The starting design was an 83-residue minibinder that laid its second and third helices against a helix and neighbouring strands of a bacterial DUF4160 domain-containing protein.

Target sequence: MAKSAKQNRVRGYRFFFFSREGHEPRHIHVEQAERYAKFWLDSIELVEARGFRGSELRELYSIIEEHRDKFIVAWNEHFGQ

Starting binder sequence: SRERRRRRLLRVIREFRWERRGGKVYFKVGGRRFVADEDSDEAFFVKEFALAAARALEGDEQAYRAARVLLELLLEEVRRRFQ

Computed backbone of the complex, before any changes:
Amino acid sequence: MAKSAKQNRVRGYRFFFFSREGHEPRHIHVEQAERYAKFWLDSIELVEARGFRGSELRELYSIIEEHRDKFIVAWNEHFGQ
Amino acid sequence: SRERRRRRLLRVIREFRWERRGGKVYFKVGGRRFVADEDSDEAFFVKEFALAAARALEGDEQAYRAARVLLELLLEEVRRRFQ
């Protein structure tokens, strides 16, 4: 079972990585209650969504765009070392 | 089958048309024409879908996955707004 390795909370959303190594492009998971989303970080593309409304997802795009470089640095520190 | 569903999505992607004009976004999906304000959620997802779709047509499998999700979301938003 994968556990989160790094977390940030922004506007009530939890952004995190799983602790195991991934073979996928750089990505970030987003969670709020039972709602879930997954974005590729390099292109900021939504690739999985469950429970979020469109306006909430649009807000997530904005947050990820704002924090993209920090999330990529965190990814590289966790997986690329 | 998965291959049949993939061919259908790729057809939707190839046929998708949109434009921005006068503060509005015009788009066609499922044989129907729609208009949305440029600052609406629908317009946002139209633009995101179009970007992913272009890359999917060039063979980018990750973009294809994104395009599929974005189309589903766009159709849901259209259903809620335009009935």

All structures and binding effects described here were predicted by computation, not measured in a laboratory.

On the target's helix, R58 hydrogen-bonded to the backbone of binder loop residues D39 and S40. From the binder's second helix, D41 engaged target S55 and R58, F44 lay against R58 and Y61, F45 covered G54 and L57, and E48 touched Y61. Further along, binder R55 formed a salt bridge with target E45. The third helix crossed the strands, setting Q62 against target P25 and W40, A66 against E45, and V69 against L46 and V47.

The first mutant, D39->N in the binder's loop, was level with the start by the score. Either residue bonded to target R58 through its backbone, which may explain why the side chain mattered little. The start remained the parent sequence, the best design so far and the basis for the next mutant.

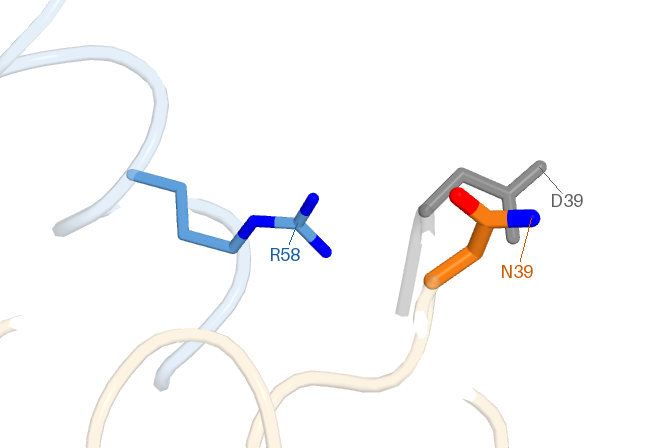
D39->N beside target R58, with the old side chain gray, the new one orange and target residues blue. In every panel, a dashed line is a polar contact in that particular model; the text follows the consensus of the predictions, so the two can differ.

A63->R, in the third helix, was inferior by the score. Alanine had only grazed target E45, whereas arginine formed a salt bridge with it. However, binder Q62 lost target P25 and binder A66 lost E45, suggesting that the long side chain disturbed its neighbours' packing.

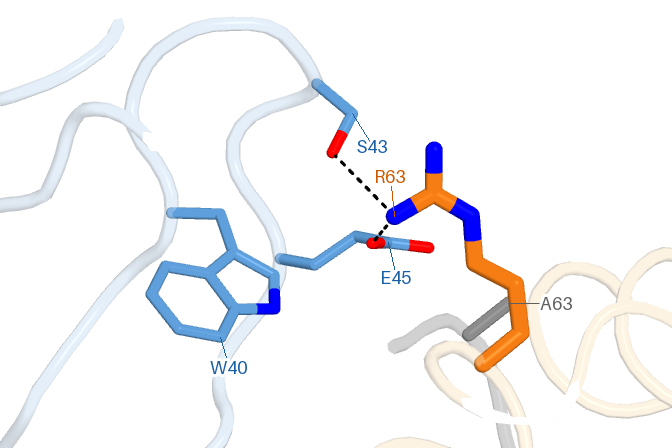
A63->R with target W40, S43 and E45.

Pairing F45->W with Q62->E gave a far inferior score. The original residues had rested on target G54 and L57 and on P25 and W40, respectively. The mutant could not be placed reliably, so the effects of a larger ring and a new charge could not be separated.

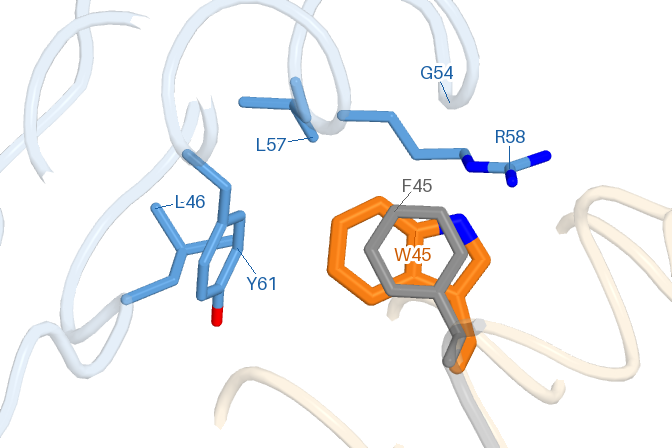
F45->W with target L46, G54, L57, R58 and Y61.

Q62->P with V69->A, both in the third helix, proved superior by the score and became the parent sequence. Proline gave up target P25 and W40 and only brushed E45 and L46, while alanine met target L46 and E48 instead of L46 and V47. Binder D41 switched its salt bridge from target R58 to R53. Smaller side chains may have let the helix settle differently, but neither replacement was tested alone.

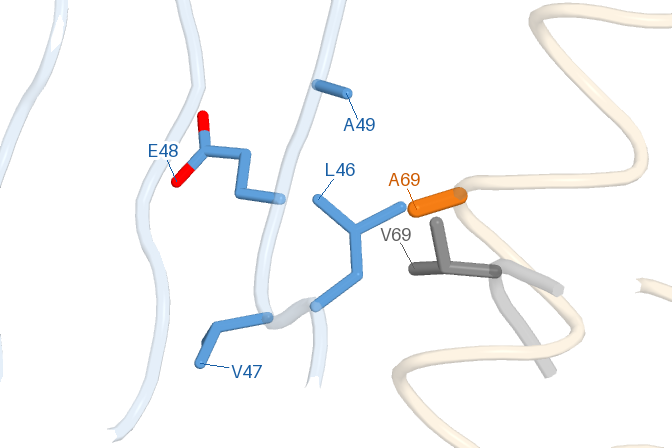
V69->A with target L46, V47, E48 and A49.

The second-helix replacement F44->Q was far inferior to this parent sequence by the score. The ring had covered target G54, L57 and R58; glutamine scarcely reached target I44, and the binder took a different pose. The aromatic ring probably helped anchor it on the target's helix.

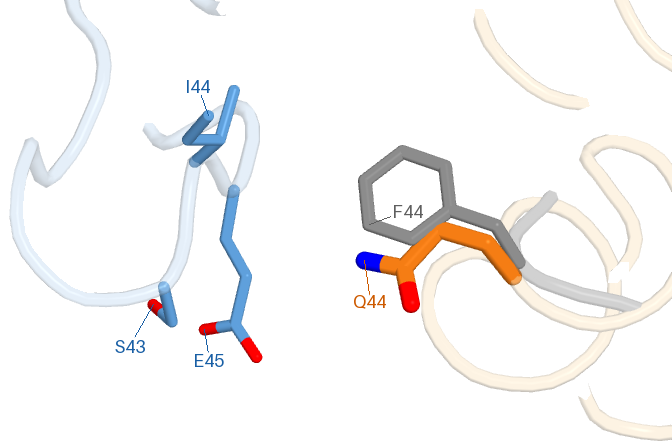
F44->Q near target S43, I44 and E45, with the old binder laid onto the new pose.

With A66->S in the third helix, the score was superior, and serine joined the parent sequence. Alanine had hardly touched target L46, but serine hydrogen-bonded to its backbone and rested against target E45. The pose shifted, restoring the bonds from binder D39 and D41 to target R58. A small hydroxyl seemed well suited to the strand's available backbone.

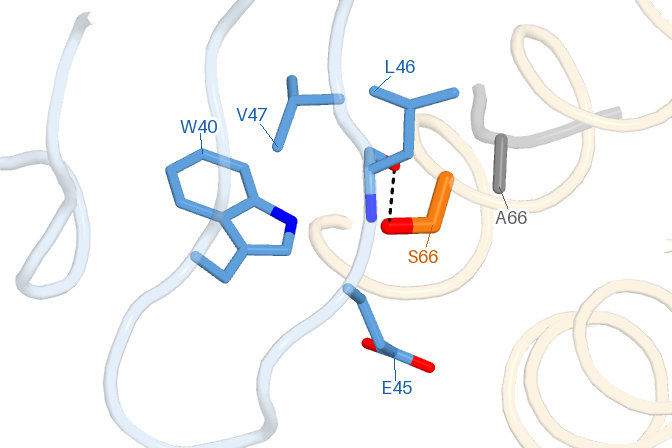
A66->S with target W40, E45, L46 and V47.

F44->Q was then tried in the serine-bearing parent sequence and was far inferior by the score. Ring packing on target R58 and Y61 gave way to hydrogen bonds with R58 and the G54 backbone. The binder shifted, and its D41 let go of target S55. New polar bonds apparently could not substitute for the ring's broad surface.

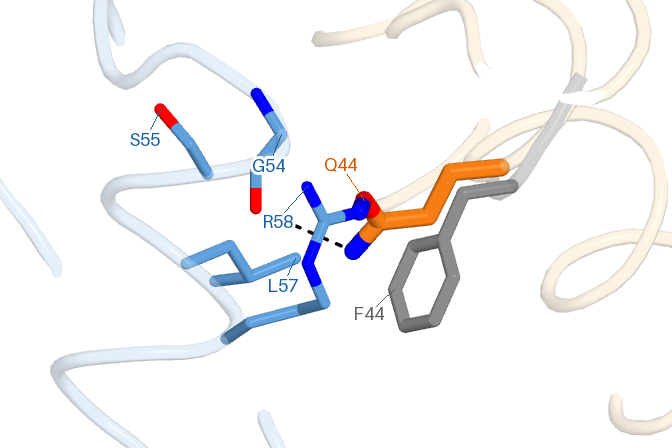
F44->Q near target G54, S55, L57 and R58, with the old binder laid onto the new pose.

A mutant combining E48->D and R80->K came out inferior by the score. In the second helix, aspartate kept contact with target Y61 and added a hydrogen bond; in the third, lysine lost arginine's packing and like-charge encounter with target R53. Binder D41 and F45 also lost packing on target S55 and Y61, respectively. Those losses may have outweighed the gains, though neither replacement could be blamed alone.

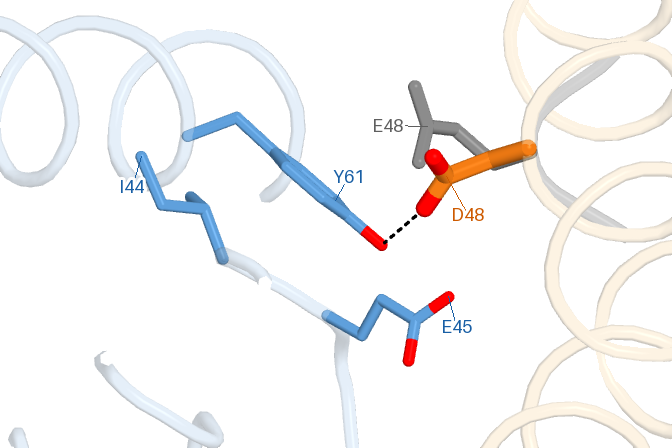
E48->D with target I44, E45 and Y61.

By the score, E48->Q was superior, and it was carried into the parent sequence. Glutamine lay against target Y61 as glutamate had, and binder S66 gained a hydrogen bond to target W40. Removing a charge plausibly helped, since a carboxylate is costly to shield from water at an interface.

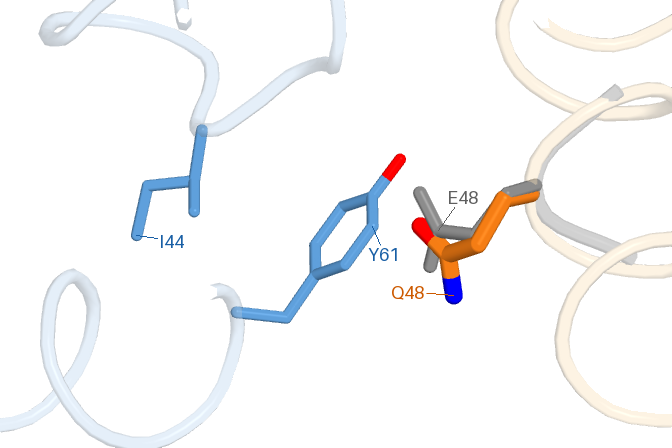
E48->Q with target I44 and Y61.

D41->I, at the start of the second helix, left the score about unchanged and was not kept. Aspartate's hydrogen bond to target S55 and salt bridge with R58 were exchanged for packing on G54, S55 and R58. Nonpolar contact seemed roughly to repay the lost bonds.

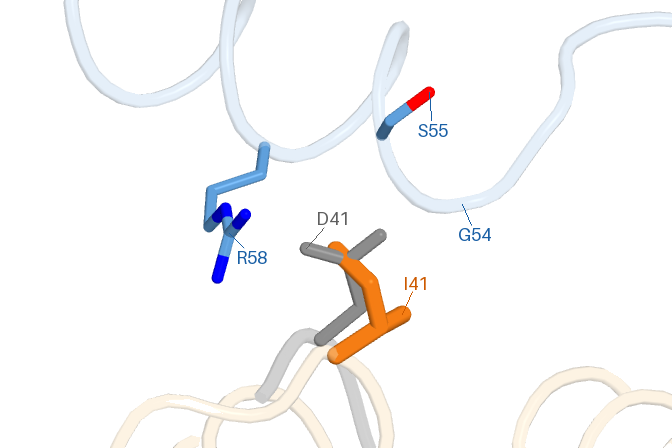
D41->I with target G54, S55 and R58.

The Q48->A mutant was comparable by the score, so glutamine stayed. Alanine made almost no contact with target Y61, suggesting that the absence of a negative charge mattered more here than glutamine's packing.

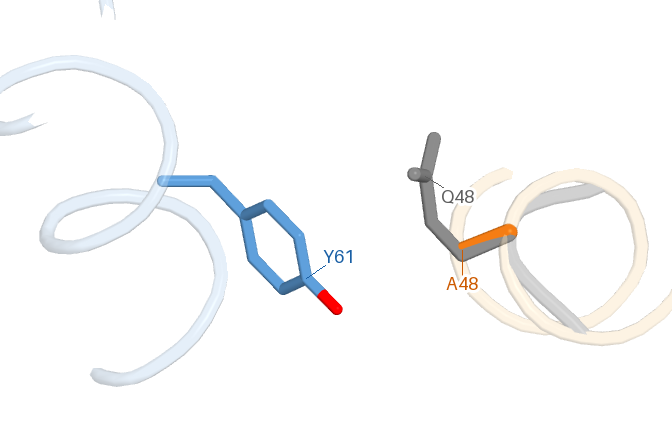
Q48->A beside target Y61.

In the third helix, L70->I made no clear difference to the score and was set aside. Both isomers rested on target L46, which binder A69 now reached too. That patch appeared to accept either hydrophobic shape.

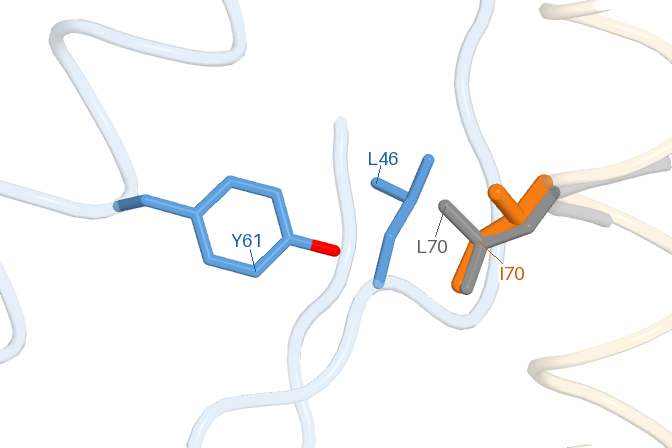
L70->I with target L46 and Y61.

Together, D41->Y and A69->Y were far inferior by the score. Aspartate had held target S55 and R58, and alanine had sat against target V47, but no dependable pose emerged for the mutant. Crowding by one or both rings was plausible, though no contacts were available to show it.

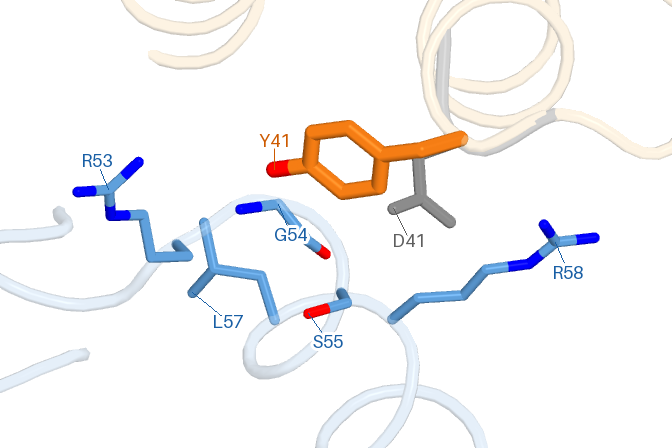
D41->Y near target R53, G54, S55, L57 and R58, with the mutant laid onto the earlier design's pose.

Q48->V scored on a par with the parent sequence, which was retained. Valine touched target Y61 as glutamine had. Three quite different neutral residues had now served about equally, supporting charge as the likely issue at this position.

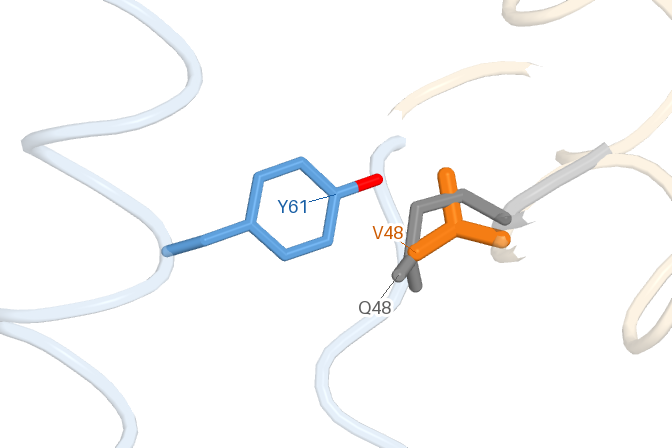
Q48->V beside target Y61.

The third-helix replacement R65->I was neither superior nor inferior by the score and was not adopted. Isoleucine still leaned on target W40 but lost arginine's contact with V47 and salt bridge with E24. It also removed a positive charge near target K38, so the effects may have cancelled.

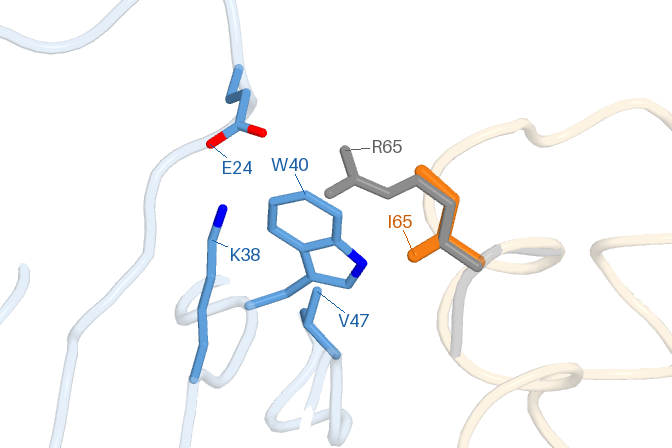
R65->I with target E24, K38, W40 and V47.

When D41->I was combined with L70->N, the score was inferior. Isoleucine again covered target G54, S55 and R58, while asparagine kept little of leucine's contact with target L46, and binder S66 lost its bond to target W40. Since D41->I alone had been neutral, the polar residue at binder position 70 was the likelier cause, alone or in combination.

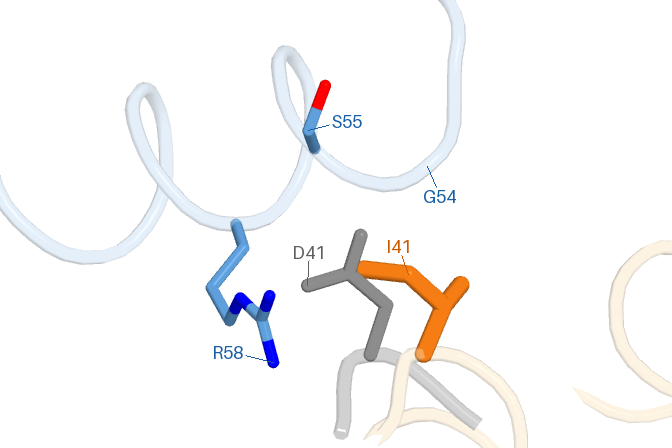
D41->I in the double mutant, with target G54, S55 and R58.

F44->K with E77->D yielded a far inferior score. The ring had lain on target R58 and Y61, whereas the third-helix glutamate only skimmed target R53 and G54. No trustworthy pose was obtained. The earlier F44->Q results pointed toward ring loss, perhaps worsened by lysine's charge near target R58, but the two replacements were not separated.

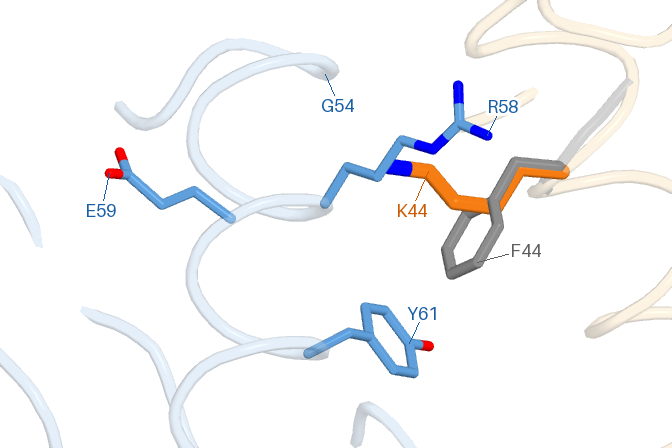
F44->K near target G54, R58, E59 and Y61, with the mutant laid onto the earlier design's pose.

R55->L, in the second helix, was far inferior by the score. Arginine had formed a salt bridge with target E45, and leucine found no lasting partner, suggesting that this charge pair was an important anchor.

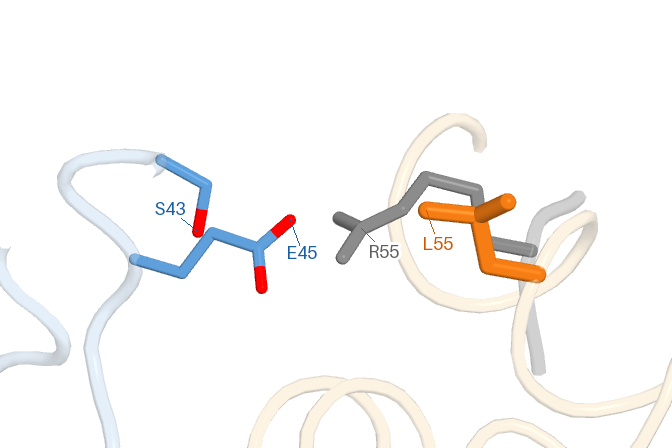
R55->L with target S43 and E45.

The best design overall carried E48->Q, Q62->P, A66->S and V69->A. It was far superior to the start by the score, and its interface was predicted with confidence.

Final binder sequence: SRERRRRRLLRVIREFRWERRGGKVYFKVGGRRFVADEDSDEAFFVKQFALAAARALEGDEPAYRSARALLELLLEEVRRRFQ

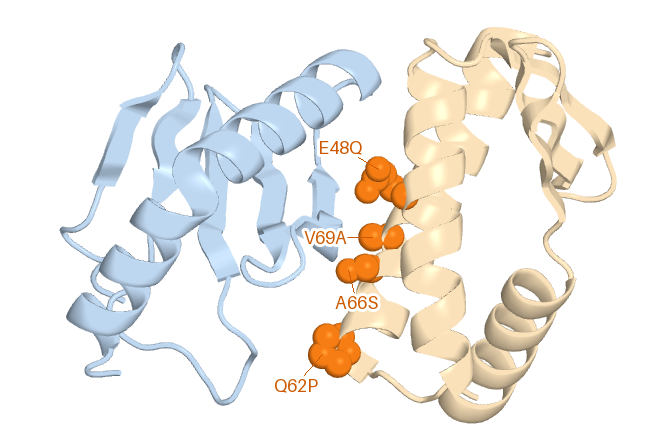
The final complex, with the target pale blue, the binder pale orange and side chains changed from the start as orange spheres.

The predictions favored a binder with aromatic F44 against target R58 and Y61, positive R55 opposite target E45, and a small hydroxyl at position 66 bonding to the target's L46 backbone. They also favored an uncharged binder residue 48 beside target Y61 and a hydrophobic residue 70 on target L46. The binder's compact P62 and A69 were supported only as a pair, while its positions 41 and 65 each tolerated isoleucine. The changes to avoid were polar residues at binder position 44, loss of R55 and arginine at 63, and, less certainly, the larger rings at 41, 45 and 69, which were tried only in double mutants.